Q: What surface does this nanobody cover on its target, a DUF433 domain-containing protein?

Target: MAIQTSGVAETLLDEPHVEGRRISVLQLRDRVEEIGDTPPATAADYDLDLAAVYQALAYHHTHPEKMAAVREARQTQTDARREEIDANRPDGVTPP

Starting nanobody: EVQLVESGGGLVQPGGSLRLSCAASGFTLNDDYAIGWVRRAPGKGEELVARIALDDGPTYYADSVKGRFTISADISKNTAYLQMNSLRVEDTAVYYCARGDEDYYLPEEFDIWGQGTLVTVSS

Here is the predicted structure of the unmutated complex.
Amino acid sequence: MAIQTSGVAETLLDEPHVEGRRISVLQLRDRVEEIGDTPPATAADYDLDLAAVYQALAYHHTHPEKMAAVREARQTQTDARREEIDANRPDGVTPP
Amino acid sequence: EVQLVESGGGLVQPGGSLRLSCAASGFTLNDDYAIGWVRRAPGKGEELVARIALDDGPTYYADSVKGRFTISADISKNTAYLQMNSLRVEDTAVYYCARGDEDYYLPEEFDIWGQGTLVTVSS
């Protein structure tokens, strides 16, 4: 059992998520705090208890360095994909 | 080549309707992805208007469009749609469709963007 914080685990994803669900802390935080949905509306949409949403938000705010690392990893992956897509060259046929 | 192509924009009167299409090519719309519609109005930043997760995850709508806009996807046509009803002057913007991983919400995290289609709502 890898219980890190009440209602939050890292057992099903490589990042913090709702215990027992493949719903990341970061996606819930973004939906509420960046996009602007209310916690109750978010809970209803994800079929979660309202407490689970608040626990995810609390986790985000109490683990700022960890959550920043998750955000950075997402951005690094997106930048790499954009570079590959933009480059759309015959890179698969041009050996080193 | 991987791309998204929007269509369906135009000039419409307040209260009118438009349907935007977002055709994907070079990749298949599937459970790994979400499609979002992002709009940019003059002098404003980007706003995620709607987002559909193709794994049957929750659909998102901005409060400004709830009840008026409907996002959908037709996997067999590799196309996403935004049905816009009861249009208002403040809906005037360039509308972009964009792809991200299935749990991404922020426009800066989306990796493929369409060219944008202009929607003008004016009397």

A: A mostly helical surface, rich in arginines and acidic residues, with scattered hydrophobic side chains. The nanobody meets it mainly through CDR3, with help from CDR2. Structures and outcomes alike are in silico predictions from a model of the interface, not measurements. Numbering is sequential along each chain, with no antibody scheme, and every substitution is in the binder.

Q: In which direction does predicted binding move with Tyr104→Trp + Glu108→Asn, both in CDR3?

A: Sharply downward. Originally, Tyr104 rests against target Arg74, and Glu108 has backbone hydrogen bonds with target Gln75 and Arg82. The mutant has no reliable placement, so the effects of a larger ring and a lost charge cannot be traced.

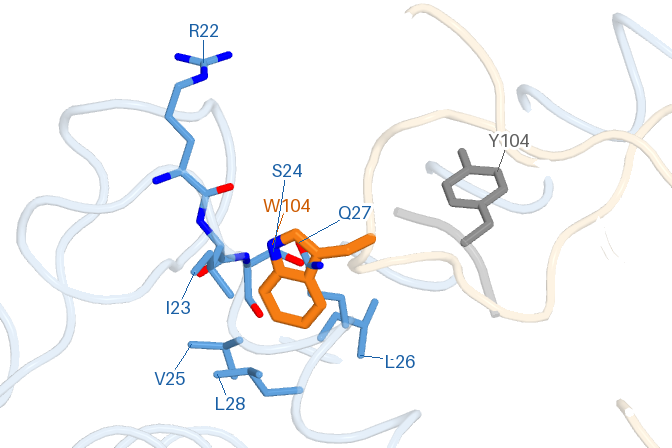
Tyr104→Trp overlaid on the earlier pose near target Arg22, Ser24 and Gln27, with the old side chain gray, the new one orange and target residues blue. Each close-up shows one of several predicted models, with close polar atoms joined by dashes; some don't hold up in repeat predictions, and the text doesn't count them.

Q: Does Pro58→Met + Leu106→His + Glu109→His strengthen or weaken the modelled complex?

A: It weakens it greatly. In the starting design, Pro58 of CDR2 touches target Asp45 and Tyr46, Leu106 lies against target Asp30 and Glu34, and Glu109 forms salt bridges with target Arg71 and Arg74. Histidine cannot replace that acid, a plausible cost, but the mutant's contacts are uncertain.

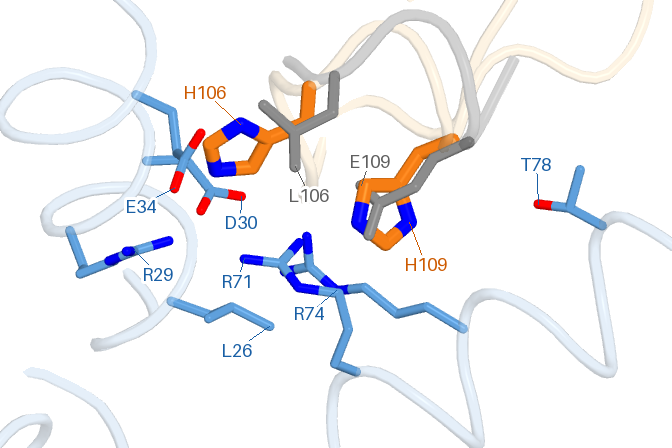
Glu109→His and Leu106→His overlaid on the earlier pose near target Asp30, Glu34, Arg71 and Arg74.

Q: Would Arg99→Tyr + Leu106→Asn, in CDR3, be a gain or a loss for binding?

A: A large predicted loss. Arg99 has no steady target contact to give up, whereas Leu106 trades its packing side chain for a polar one. That may be the problem, though the two change together and no dependable bound structure emerges.

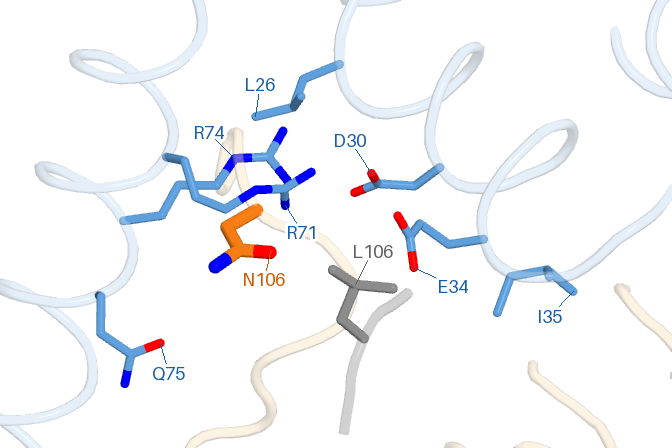
Leu106→Asn overlaid on the earlier pose near target Asp30, Glu34 and Ile35.

Q: Does Pro58→Ile + Tyr104→Glu + Phe110→Asn favour or disfavour binding?

A: It disfavours predicted binding. CDR3 loses the aromatic rings of Tyr104, which leans on target Arg74, and Phe110, which has a backbone hydrogen bond with target Arg82. The mutant cannot be placed with confidence, leaving the cause open.

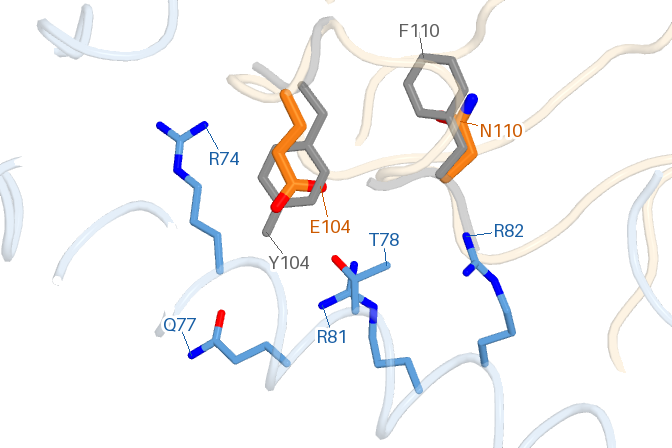
Tyr104→Glu and Phe110→Asn with target Arg74, Arg81 and Arg82.

Q: Is the Pro58→Tyr + Asp101→Tyr + Tyr104→Asp mutant a stronger binder than the starting design?

A: No, it is predicted to be far weaker. It removes the acid that pairs CDR3's Asp101 with target Arg81, takes the ring from 104 and adds bulk at 58. Any of these could matter, and its binding arrangement is unresolved.

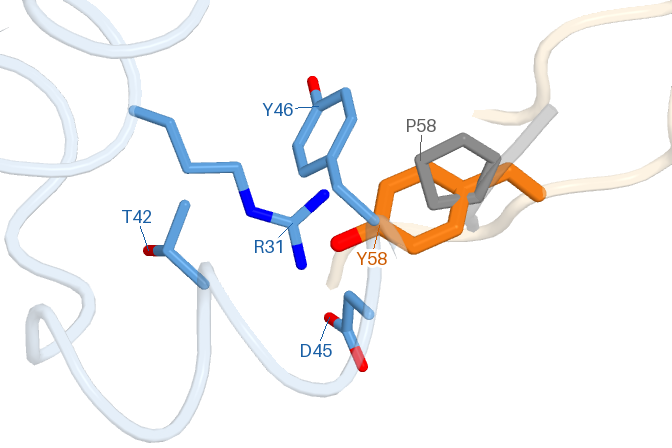
Pro58→Tyr overlaid on the earlier pose near target Arg31, Asp45 and Tyr46.

Q: Which way does binding move with Glu108→Asp + Ile112→Val?

A: Steeply downward in the prediction, so the start remains the working design. Both CDR3 side chains keep their chemistry but lose a carbon. Valine might reach target Ile85 less well than Ile112 does, but there is no trustworthy structure to confirm it.

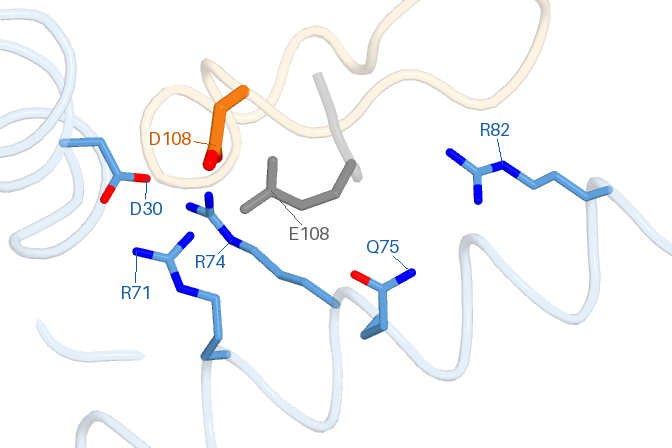
Glu108→Asp overlaid on the earlier pose near target Gln75 and Arg82.

Q: Does Pro58→Val + Asp103→Gly + Phe110→Tyr strengthen or weaken the complex?

A: It greatly strengthens the modelled complex, and this becomes the working design. Val58 keeps the packing against target Asp45 and Tyr46, and Tyr110 keeps the backbone bond with target Arg82. In CDR3, Gly103 gives up a salt bridge to target Arg74 and most contact with Gln27, but escapes the like charge of target Glu15.

Elsewhere, binder Pro107 gains a backbone bond with target Arg82, and framework residues Trp113 and Arg40 reach target Pro95 and Pro96, respectively. The nanobody may be seating better, though no single substitution can take the credit.

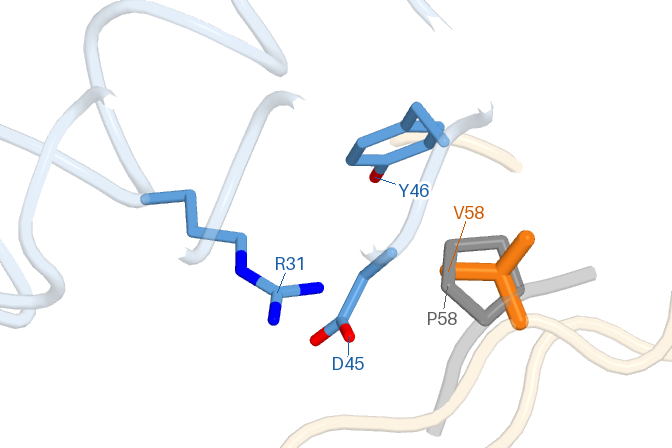
Pro58→Val with target Arg31, Asp45 and Tyr46.

Q: Would Glu102→Ala + Glu108→Ser, in CDR3, be a gain or a loss?

A: A predicted gain, and both are carried forward. Glu102 only grazes target Arg22 and Gln27, and alanine makes no lasting contact. At 108, the backbone bond shifts from target Arg82 to Gln75. Binder Arg40 loses target Pro96, and binder Tyr104 loses a hydrogen bond to target Gln77. The contacts do not explain the gain, although shedding acids that lack salt bridges may help.

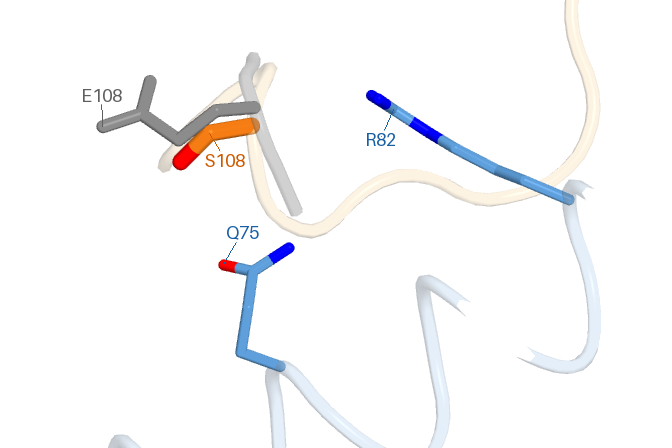
Glu108→Ser with target Gln75 and Arg82.

Q: Does Ala53→Gly + Tyr104→Arg favour or disfavour binding?

A: It favours computed binding, and both join the working design. Position 53, in CDR2, has no steady target contact either way. Arg104 lies against target Arg74 as tyrosine does, despite their like charges. Binder Val2 gains packing with target Ile85, while binder Glu109 loses a backbone bond with target Thr78. None of this clearly accounts for the improvement.

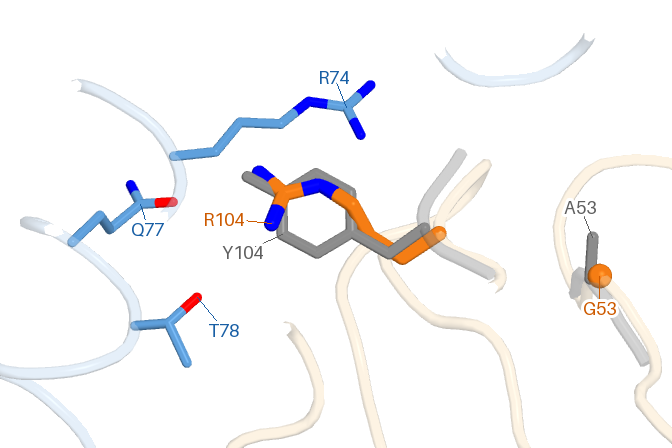
Tyr104→Arg and Ala53→Gly with target Arg74, Gln77 and Thr78.

Q: Is Gly103→Ser + Leu106→Lys a stronger binder than the working design?

A: No, far weaker by prediction. Ser103 adds packing with target Gln27 and a hydrogen bond to Arg74. Lys106 still touches target Asp30 and Glu34, but loses Ile35 and brings positive charge near Arg71. Lost hydrophobic contact and repulsion may outweigh any attraction to those acids.

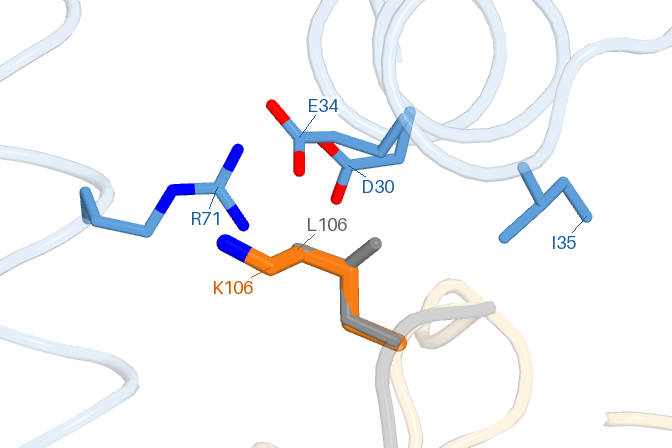
Leu106→Lys with target Asp30, Glu34, Ile35 and Arg71.

Q: In which direction does binding move with Pro107→Tyr + Asp111→Glu, in CDR3?

A: Downward, as modelled. Tyr107 retains the backbone bond with target Arg82, and Glu111 retains the packing and salt bridge with target Arg81. Binder Glu109 stops packing against target Arg74, but otherwise the contacts say little. Proline's rigidity or aspartate's shorter reach may suit the loop.

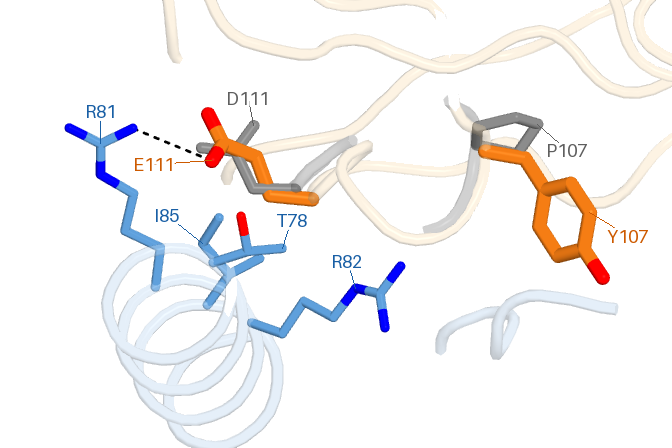
Asp111→Glu and Pro107→Tyr with target Arg81, Arg82 and Ile85.

Q: Does Asp101→Trp + Arg104→Glu + Glu109→Gln strengthen or weaken the complex?

A: It weakens the predicted complex. Trp101 rests on target Arg81 without a salt bridge, while Glu104 takes up that pairing and hydrogen-bonds to target Thr78. Gln109 bonds to target Asp30 but forfeits the salt bridges with Arg71 and Arg74, plausibly the costlier exchange. Binder Pro107 also loses its bond with target Arg82.

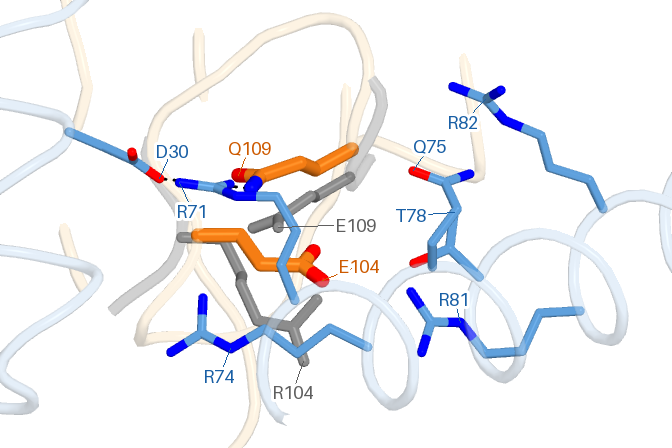
Glu109→Gln and Arg104→Glu with target Asp30, Arg71, Arg74, Thr78 and Arg81.

Q: Would Arg51→Leu + Tyr105→Leu + Glu109→Ser be a gain or a loss?

A: A large computed loss. Arg51, in CDR2, has only glancing contacts to lose. In CDR3, Tyr105 hydrogen-bonds to target Arg31 and Tyr46, whereas leucine offers only packing, against target Asp30, Arg31 and Ile35. Ser109 just brushes target Thr78, with no salt bridges. Losing both sets of polar contacts is a likely explanation.

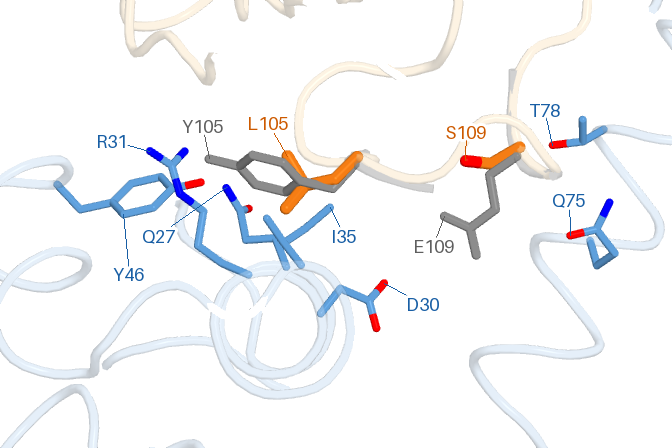
Tyr105→Leu and Glu109→Ser with target Arg31, Ile35, Tyr46 and Thr78.

Q: Does Val58→Asn + Tyr105→Glu favour or disfavour binding?

A: It is expected to disfavour it. Asn58 exchanges packing against target Asp45 for a hydrogen bond to Arg31. Glu105 bonds to target Gln27 and Tyr46 and forms a salt bridge with Arg31, which now also has binder Arg51's positive charge nearby. The new polar contacts may not repay the cost of stripping water from these groups and losing the ring.

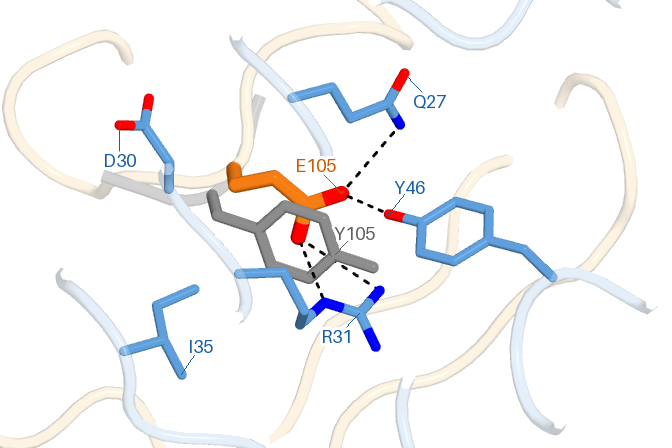
Tyr105→Glu with target Gln27, Arg31 and Tyr46.

Q: Is Val58→Asp + Asp101→Gln a stronger binder than the working design?

A: No, it is modelled as much weaker. Asp58 loses valine's packing and only skims target Arg31 and Asp45, the latter itself an acid. Gln101 hardly reaches target Arg81, so that salt bridge goes, as does binder Thr59's backbone bond with target Arg31. Either substitution could be responsible.

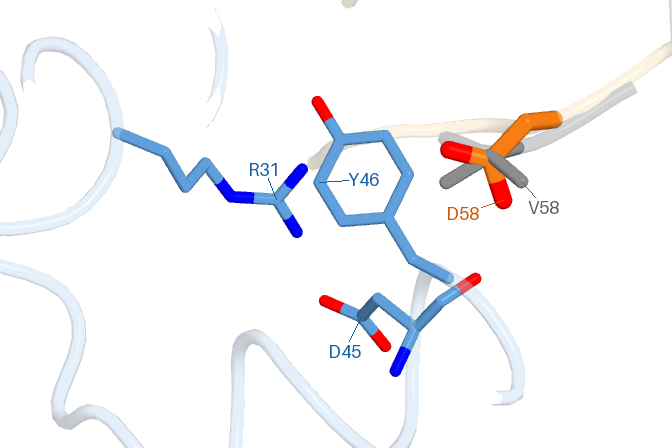
Val58→Asp with target Arg31, Asp45 and Tyr46.

Q: Which way does binding move with Asp101→Gly + Gly103→Asp + Arg104→Tyr?

A: Nowhere much; the prediction stays about flat and the working design stands. Binder positions 101 and 111 both lose their salt bridges to target Arg81. In return, Asp103 pairs with target Arg74 and bonds to Ser24, though it again sits near Glu15, and Tyr104 bonds to target Gln77. Gains and losses may cancel.

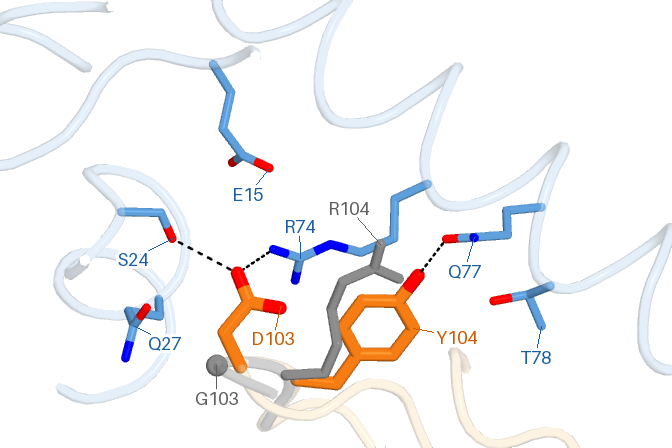
Arg104→Tyr and Gly103→Asp with target Glu15, Ser24, Arg74 and Gln77.

Q: Does Arg51→Tyr + Asp101→Tyr strengthen or weaken the complex?

A: It weakens the computed complex. Tyr51 loses arginine's faint contact with target Gln27 and Tyr46, and Tyr101 merely grazes target Gln77 and Arg81. The salt bridge from 101 disappears with nothing in return, which may explain the decline.

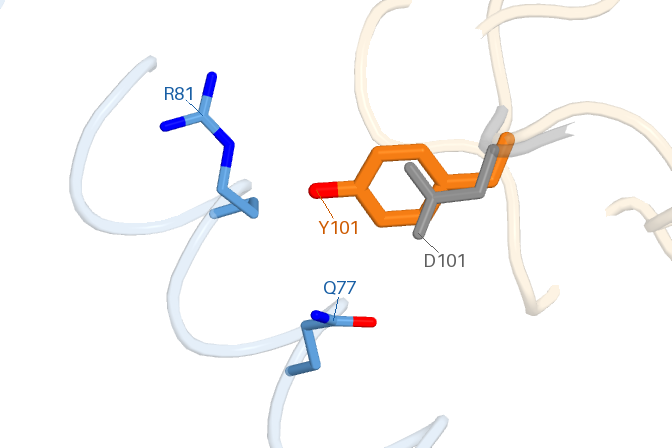
Asp101→Tyr with target Gln77 and Arg81.

Q: Which design comes out best overall?

A: The one carrying Ala53→Gly + Pro58→Val + Glu102→Ala + Asp103→Gly + Tyr104→Arg + Glu108→Ser + Phe110→Tyr. Its predicted binding is far better than at the start, and its interface is confidently modelled.

Final nanobody: EVQLVESGGGLVQPGGSLRLSCAASGFTLNDDYAIGWVRRAPGKGEELVARIGLDDGVTYYADSVKGRFTISADISKNTAYLQMNSLRVEDTAVYYCARGDAGRYLPSEYDIWGQGTLVTVSS

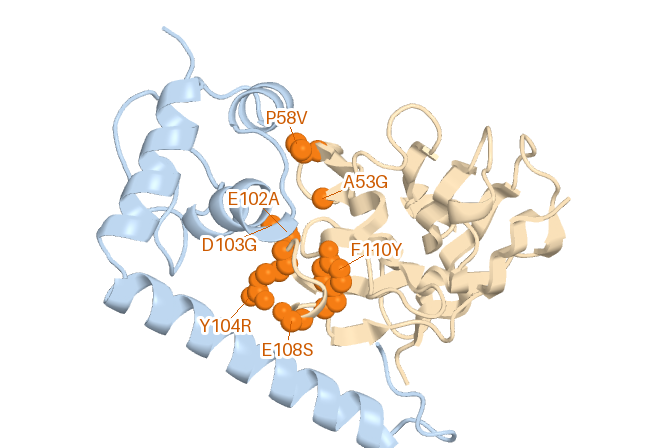
The whole final complex, with the target pale blue, the binder pale orange and side chains that differ from the start as orange spheres.

Q: So what does this target want from a binder?

A: The predictions favour acids facing its helical arginines: binder Glu109 for target Arg71 and Arg74, and binder Asp101 and Asp111 for target Arg81. They favour a hydrogen-bonding ring at binder 105, against target Gln27, Arg31 and Tyr46. Nonpolar side chains complete the core, with binder Val58 against target Asp45 and Tyr46, and binder Leu106 and Tyr60 against target Ile35. Further along, backbone bonds hold target Arg82, binder Val2 and Ile112 cover target Ile85, and binder Trp113 meets target Pro95 and Pro96.

Small, uncharged residues at binder 102, 103 and 108 accompany the improvements, and 104 accommodates arginine or tyrosine. The predictions argue against polar or charged replacements at 58 and 106, removing the ring at 105 or the acid at 109, and dropping Asp101 without compensating contacts. Because every mutant combines substitutions, each of these preferences is an inference.